Mutating a nanobody against thioredoxin

The target is thioredoxin from Clupeocephala: MIIVIEDKASFESNLKNAGNRLVVVDFTATWCGPCQIIAPFFKALSENPDNKNVVFLKVDVDEAADVAALCGISCMPTFYFYKAGQKINEFAGSNKEKLEQFIINLR

The starting nanobody, numbered sequentially along its chain, is: DVQLVESGGGLVQPGGSLRLSCAASGFTFSIASMGWFRQAPGKEREFIGAIHVTTQLAWYAYSEKGRFTISRDNSKNTLYLQMNSLRPEDTAVYYCAAKTRDILTGRISYYWGQGTLVTVSS

This is the structural model for those sequences.
Amino acid sequence: MIIVIEDKASFESNLKNAGNRLVVVDFTATWCGPCQIIAPFFKALSENPDNKNVVFLKVDVDEAADVAALCGISCMPTFYFYKAGQKINEFAGSNKEKLEQFIINLR
Amino acid sequence: DVQLVESGGGLVQPGGSLRLSCAASGFTFSIASMGWFRQAPGKEREFIGAIHVTTQLAWYAYSEKGRFTISRDNSKNTLYLQMNSLRPEDTAVYYCAAKTRDILTGRISYYWGQGTLVTVSS
Repeated sequence: MIIVIEDKASFESNLKNAGNRLVVVDFTATWCGPCQIIAPFFKALSENPDNKNVVFLKVDVDEAADVAALCGISCMPTFYFYKAGQKINEFAGSNKEKLEQFIINLR
Repeated sequence: DVQLVESGGGLVQPGGSLRLSCAASGFTFSIASMGWFRQAPGKEREFIGAIHVTTQLAWYAYSEKGRFTISRDNSKNTLYLQMNSLRPEDTAVYYCAAKTRDILTGRISYYWGQGTLVTVSS
């Protein structure tokens, strides 16, 4: 299940409430073609039983600009990976294989 | 009820620079963000980047980072695209777009300019 983040408070709350679970953040926008191409894959990963303890967040940079600014997002799509409130990895670009591999390695 | 007019296109040599402009008119109060797209011959329209009007936060398609800069002059409702280190592959029609949000209903609408041609050739 994907949690849609609408503001900075919600973003910070979800990072804290996840505890030691992996949190994966998809920084995206409706205008961004590559973002929309990978979105169904991100959703499928969120519904995969192997990832039941992984928290999936979606941040639309047009709708949650304060979160995008907080994180210094300048290109899309960008994926951030958190544990215990700390960013432990990231990458940019529409790379399905890399996204899946990072989740497998970090979950 | 928003009109967009691009300008600044033309012929430029490889390695050159060009600055595109997009003047917005009409009900510009409703504009939430503006962006640049391009369409090369025989290709689909592709996203370059956009800017959020209120925060001035700009973001770009991953493939376009580093050579192009988006900025906006709020006092003139004008969006800019600064293009550097141009290559023949950048030859395309460049389009300005605006995303609007109706203050009463929250309805999202998209408006497009007619485009301006950029040709990068020796």

Every structure here is computed, and every statement about binding comes from a prediction of the interface rather than a measurement.

The first design, Ala58Lys + Arg101Val, is a far poorer predicted binder than the starting nanobody, which remains the incumbent. In the starting complex, Ala58 in CDR2 only grazes the target's Ile73 and Ser74, while Arg101 in CDR3 forms a salt bridge with target Glu63. The mutant cannot be placed reliably on the target, so the missing charge pair is only a plausible cause.

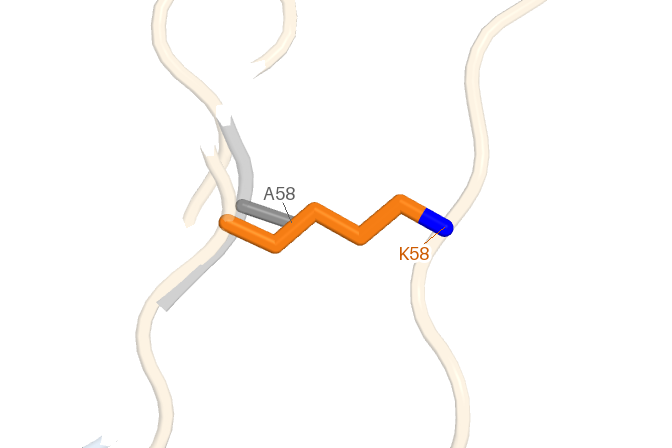
Ala58Lys, with no target residue near enough to draw; close-ups show the old side chain in gray, the new one in orange and target residues in blue. The close-ups each come from a single predicted structure, whose polar contacts are dashed; only those that persist from model to model count as bonds in the text.

With Gly35Gln + Ala50Met + Tyr110Trp, predicted affinity is much lower. These positions, one from each CDR, surround the target's Trp31: Ala50 and Tyr110 lie against it, and Gly35 just reaches it. No dependable complex emerges, but all three replacements are larger, and they may fill the space the indole ring needs.

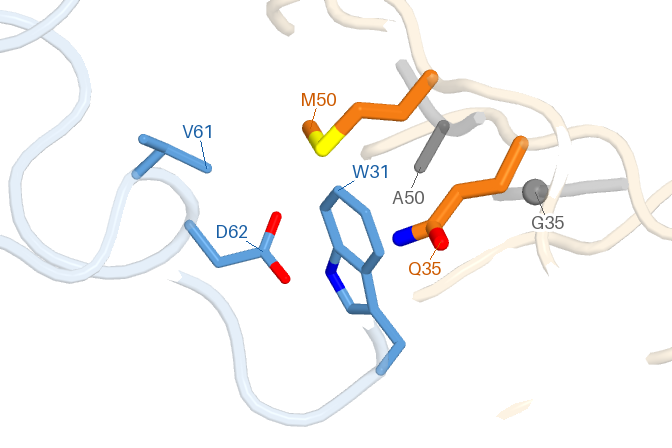
Ala50Met and Gly35Gln, with target Trp31, Val61 and Asp62.

Gln56Gly + Lys99Glu also lowers predicted affinity sharply. Gln56 in CDR2 has no consistent partner, but Lys99 in CDR3 rests on target Trp31 and pairs with target Asp62 and Glu63. The mutant's placement is uncertain, though a glutamate facing two carboxylates would be expected to turn attraction into repulsion.

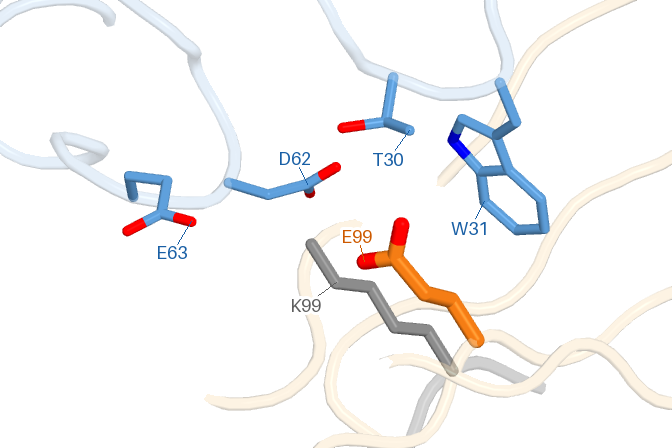
Lys99Glu, with target Thr30, Trp31, Asp62 and Glu63.

Gly35His + Ala58Leu + Ala97Lys makes a much poorer predicted binder, with no convincing binding mode. Gly35 and CDR3's Ala97 sit at the edge of contact with target Trp31, as Ala58 does with target Ile73 and Ser74. A light contact need not mean spare room, and the residues by the tryptophan may be useful because they are small.

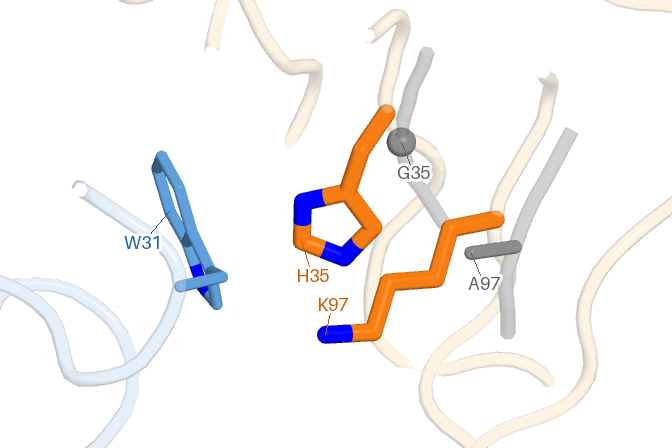
Gly35His and Ala97Lys beside target Trp31.

Thr54Arg + Lys99Arg is a better predicted binder and becomes the incumbent. In CDR2, Thr54 has no regular contact, whereas Arg54 reaches target Asp66 for a salt bridge. Arg99 keeps the lysine's contacts with target Trp31, Asp62 and Glu63 and adds packing against Asp62, as suits a broad, flat guanidinium group. Nearby, binder Thr55 settles against target Ala65, while binder His52 loses its packing on Asp62. Both arginines complement this acidic patch, and this design cannot divide the credit.

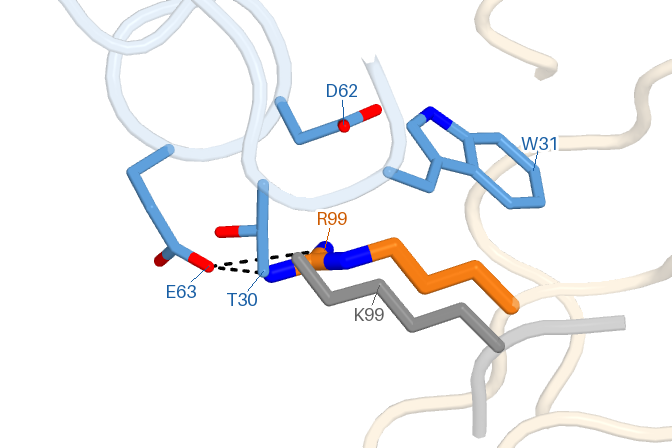
Lys99Arg, with target Thr30, Trp31, Asp62 and Glu63.

Predicted affinity is far lower for Leu57Glu + Trp59Phe + Arg101Lys. In CDR2, position 57 shifts from the target's Ala68 to its Ala69, bringing a negative charge toward an already acidic region. Trp59 spans target Val61, Asp62, Ser74 and Met76, but the smaller phenylalanine covers only Val61 and Met76. Since Lys101 preserves the bridge to target Glu63, the CDR2 mutations are the likelier causes.

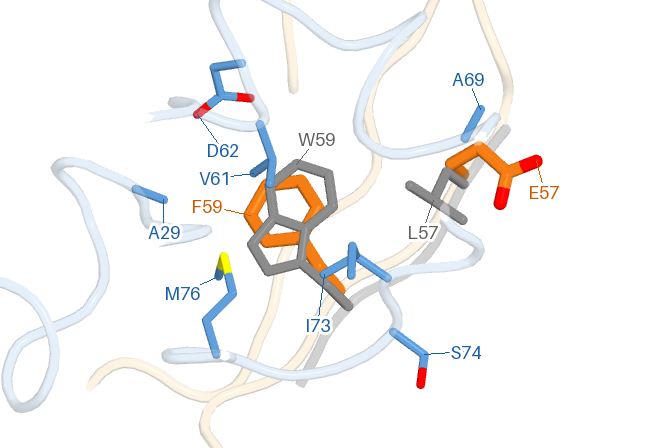
Trp59Phe and Leu57Glu, with target residues including Val61, Asp62, Ala69, Ser74 and Met76.

Arg54Ile + Arg99Glu is a far poorer predicted binder than the incumbent. It removes the cation paired with target Asp66 and reverses the charge facing target Asp62 and Glu63. There is no trustworthy structure to inspect, but repulsion is again a reasonable reading of glutamate at 99.

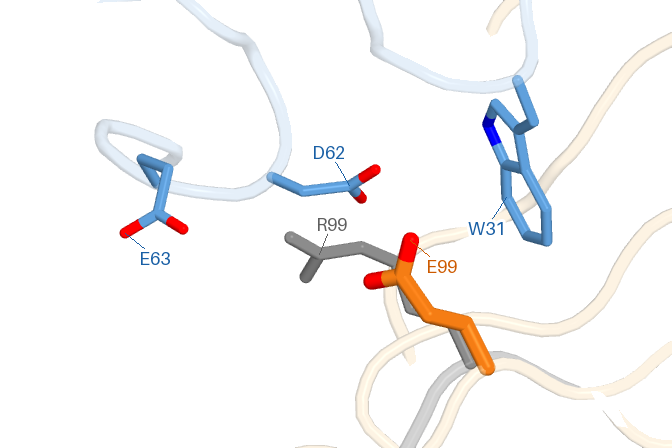
Arg99Glu, with target Trp31, Asp62 and Glu63.

For Ser33Lys + His52Met, predicted affinity drops steeply. Ser33 in CDR1 tucks against target Trp31 and hydrogen-bonds to target Asp62, while His52 in CDR2 lies on target Ala65. Lysine might seem a natural partner for the aspartate, yet it may be too long for this spot. That remains a guess, since the mutant finds no clear orientation and the histidine changes too.

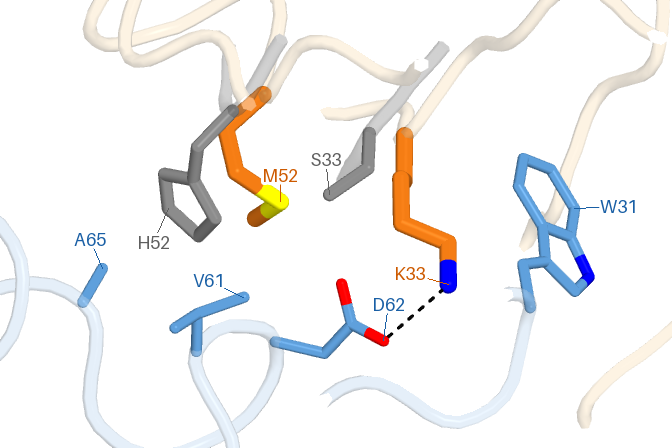
Ser33Lys and His52Met, with target Trp31, Val61, Asp62 and Ala65.

Ala58Thr + Ile108Val leaves predicted affinity essentially unchanged, and neither mutation is kept. Before and after, position 58 skims target Ile73 and Ser74, and position 108 in CDR3 skims target Glu63. Binder Leu57 picks up target Ala69, and binder Trp59 picks up target Ala29 and Trp31, to no evident benefit. Modest changes at these marginal positions seem to be tolerated.

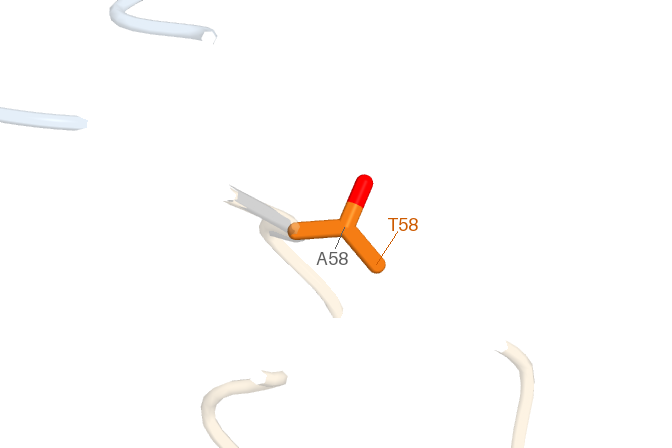
Ala58Thr, with no target residue near enough to draw.

Ser30Thr + Met34Gln + Leu57Asn gives higher predicted affinity, and all three mutations pass into the new incumbent. Little changes at the two CDR1 positions: 30 still has no stable contact, and 34 still only brushes target Trp31. Position 57 trades leucine's packing on target Ala68 for a hydrogen bond from asparagine's amide to the backbone of target Ile73. In the binder's framework, Tyr62 gains contact with target Cys75 and Phe47 loses it with Trp31. The hydrogen bond is the most visible explanation, although it is not tested alone here.

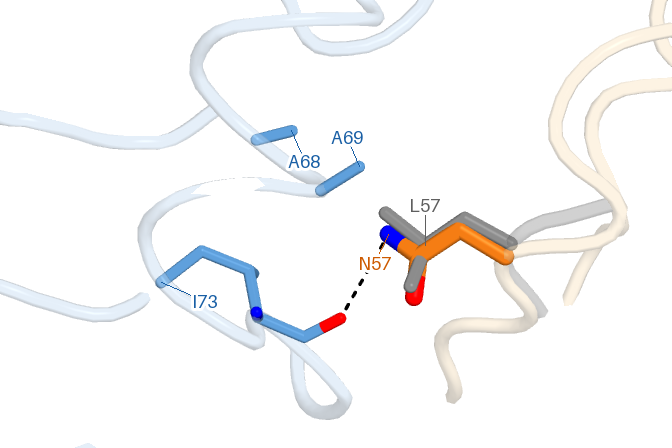
Leu57Asn, with target Ala68, Ala69 and Ile73.

Ser33Tyr + Ala50Val + Ala58Ser is a much poorer predicted binder, and its position on the target is unresolved. Ala58 hardly engages the target in the incumbent, but Ser33 and Ala50 both lie against target Trp31. Enlarging them probably crowds the ring and sacrifices the serine's hydrogen bond to target Asp62.

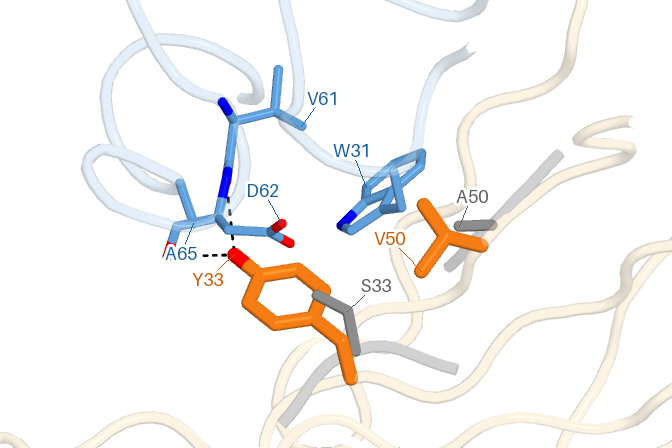
Ser33Tyr and Ala50Val, with target Trp31, Val61, Asp62 and Ala65.

With Gln34Met + Arg54Thr + Arg99Leu, predicted affinity falls a long way. Restoring Met34 leaves the faint contact with target Trp31 as it is, while restoring Thr54 gives up the bridge to target Asp66. Leu99 still meets Trp31 but cannot pair with target Asp62 or Glu63, and binder Tyr62 comes off target Cys75. The loss of charge complementarity is the likely cost.

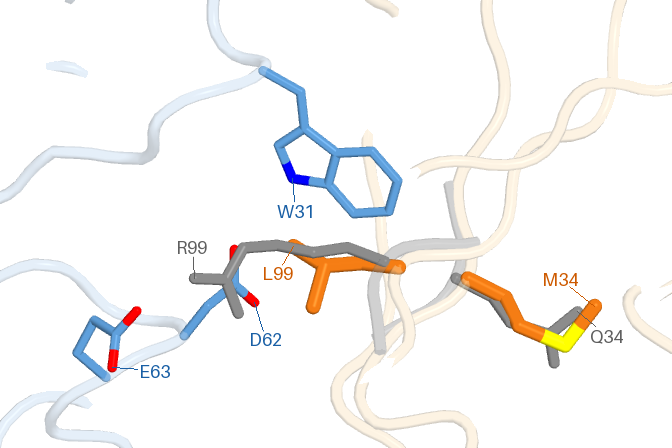
Arg99Leu and Gln34Met, with target Trp31, Asp62 and Glu63.

Phe29Asp + Gln56Gly + Arg99Lys is a poorer predicted binder. Neither position 29 in CDR1 nor position 56 holds a lasting target contact, before or after. Lys99 retains the salt bridges but loses arginine's packing against target Glu63. The binder also loses Asn57's hydrogen bond and Tyr62's contact with target Cys75, while its Phe47 returns to target Trp31. Lysine may fit less well, or the other mutations may unsettle their loops.

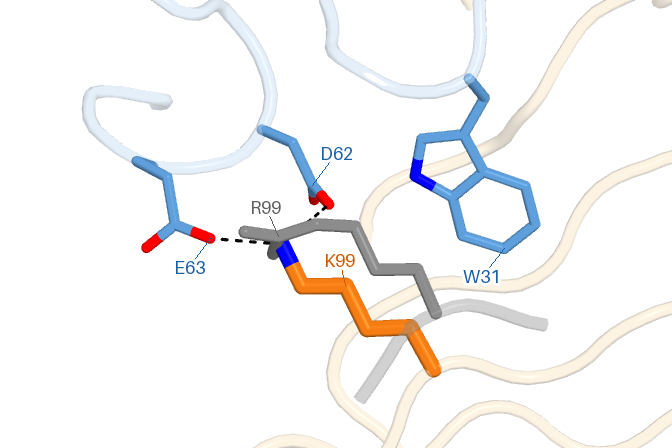
Arg99Lys, with target Trp31, Asp62 and Glu63.

Thr55His + Arg101Leu has much lower predicted affinity. In CDR2, His55 presses on target Ala65, which the threonine only just touches, but Leu101 abandons the bridge to target Glu63. The binder's Arg54 salt bridge, Asn57 hydrogen bond and Ser33 packing on target Trp31 also disappear, though Phe47 regains that tryptophan. The added packing apparently cannot repay the polar contacts lost.

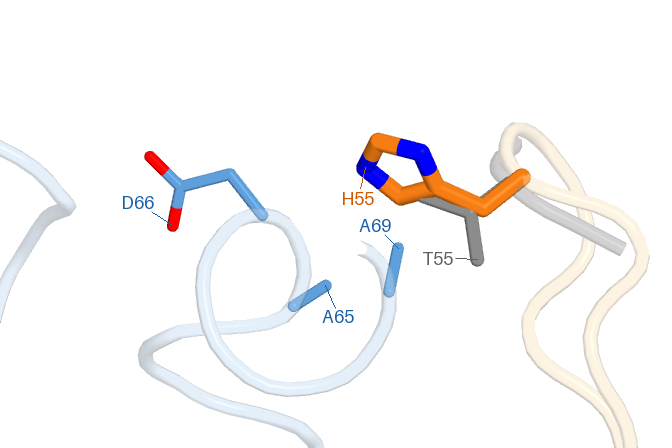
Thr55His, with target Ala65, Asp66 and Ala69.

Arg99Leu on its own yields a far poorer predicted binder. Leucine still lies against the target's Trp31 and Asp62, but it no longer reaches Glu63 and forms no salt bridge with either acid. Binder Phe47 gains Trp31, and binder Tyr62 loses target Cys75. This time the loss belongs to position 99, and it suggests that hydrophobic contact cannot stand in for the positive charge.

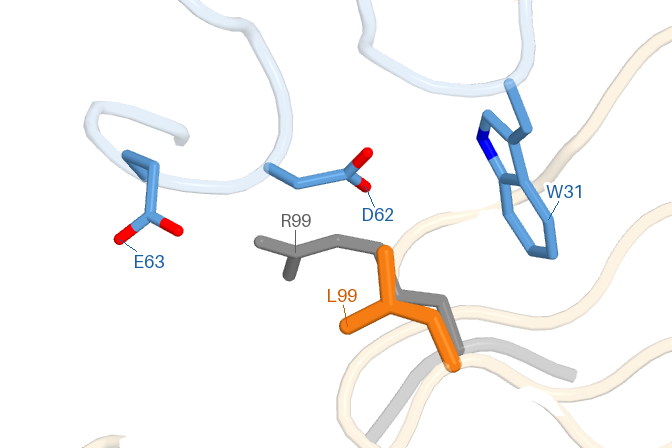
Arg99Leu, with target Trp31, Asp62 and Glu63.

Ala32Gln raises predicted affinity, and this design takes over as the incumbent. The alanine in CDR1 makes no sustained contact, whereas the longer glutamine lies against target Asp62 and hydrogen-bonds to its backbone. Binder His52 also recovers its packing on that aspartate. By using the backbone, glutamine presumably adds to the grip without competing with binder Ser33 and Arg99 for the carboxylate.

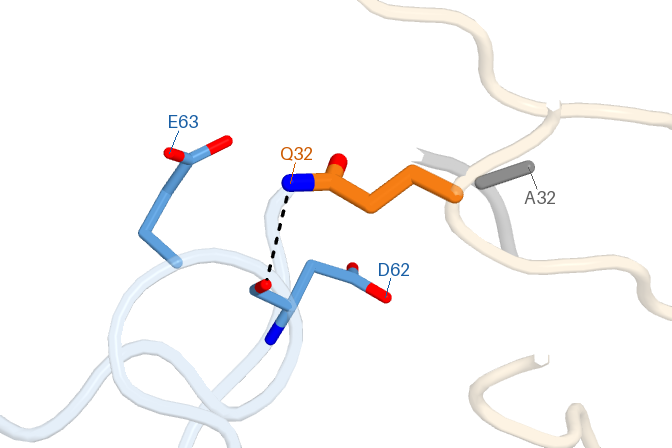
Ala32Gln, with target Asp62 and Glu63.

Ser33Asp + Asn57Gly + Ile108Val is a much poorer predicted binder. Asp33 stays against target Trp31 but replaces the hydrogen bond to target Asp62 with a close approach of like charges. Gly57 gives up both the bond to target Ile73 and the asparagine's packing on target Ala69, and Val108 slips out of reach of target Glu63. The binder's His52 and Thr55 lose packing on target Asp62 and Ala65 respectively, while its Phe47 regains Trp31. Ile108Val is tolerated in an earlier design, so suspicion falls on 33 and 57.

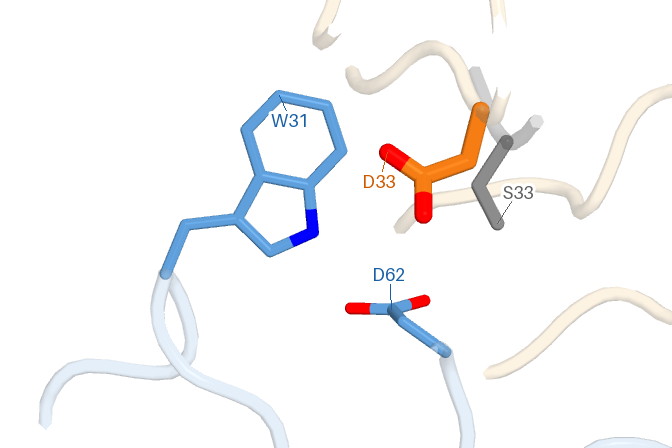
Ser33Asp, with target Trp31 and Asp62.

Predicted affinity is far lower with Asn57Phe. The ring spreads over target Ala69, Gly72 and Ile73, but it cannot hydrogen-bond to the Ile73 backbone, and binder Thr55 lifts off target Ala65. This stretch of the target seems better served by a compact polar partner than by added hydrophobic surface.

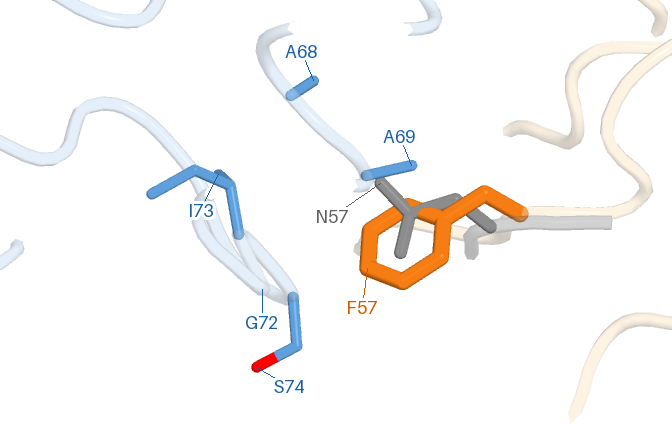
Asn57Phe, with target Ala68, Ala69, Gly72, Ile73 and Ser74.

Arg99Met makes a much poorer predicted binder. Methionine is long and flexible enough to keep the packing on target Trp31 and Asp62, but the salt bridges to Asp62 and Glu63 are gone. Binder Phe47 gains Trp31, and binder Thr55 loses target Ala65. As with leucine, the missing charge is the simplest explanation.

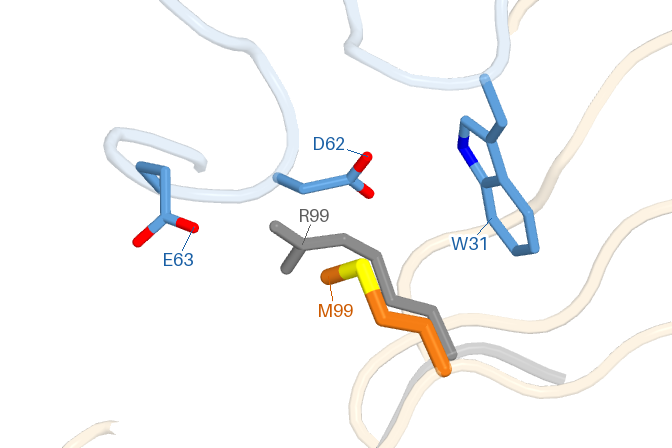
Arg99Met, with target Trp31, Asp62 and Glu63.

The best design overall carries Ser30Thr + Ala32Gln + Met34Gln + Thr54Arg + Leu57Asn + Lys99Arg. It is a far better predicted binder than the starting nanobody, and its interface is modelled with confidence.

Its sequence is: DVQLVESGGGLVQPGGSLRLSCAASGFTFTIQSQGWFRQAPGKEREFIGAIHVRTQNAWYAYSEKGRFTISRDNSKNTLYLQMNSLRPEDTAVYYCAARTRDILTGRISYYWGQGTLVTVSS

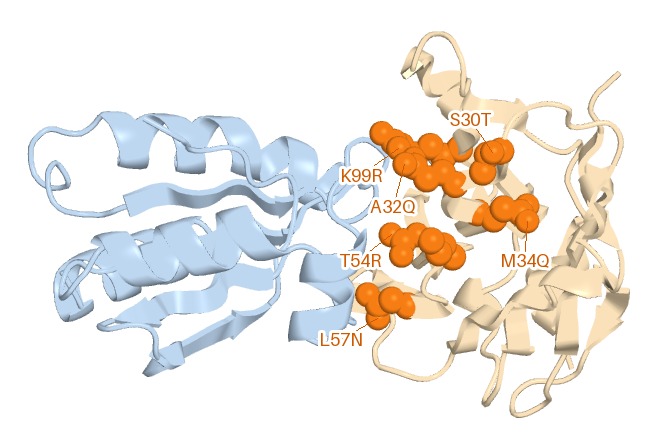
The whole final complex, with the target in pale blue, the binder in pale orange and the side chains that differ from the start as orange spheres.

The predictions favor a binder that meets the target's acidic Asp62, Glu63 and Asp66 with long, positively charged side chains. Arginine at binder position 99 has the strongest support: it bridges Asp62 and Glu63 while lying on target Trp31, and either leucine or methionine alone sharply lowers predicted affinity. Arg54 and Arg101 extend the pairing, though they are only ever changed alongside other positions.

Around target Trp31, the favored arrangement has small binder residues at 33, 35, 50 and 97, with aromatic Phe37 and Tyr110 against the ring and Phe47 on the neighboring target Cys32. Neutral hydrogen-bonding side chains suit the polar sites: Ser33 for target Asp62, Gln32 for its backbone and Asn57 for the backbone of target Ile73. The binder's broad Trp59 covers target Val61, Asp62, Ser74 and Met76. Framework Tyr60 and Tyr62, never mutated here, make backbone-to-backbone hydrogen bonds with the target loop carrying Ser74 and Met76.

The predictions disfavor an uncharged residue at 99 and phenylalanine at 57. On the less direct evidence of combined mutations, they also argue against acidic side chains at 33, 57 or 99, against removing the charge at 101, and against added bulk around the target's tryptophan, even when that bulk carries a positive charge.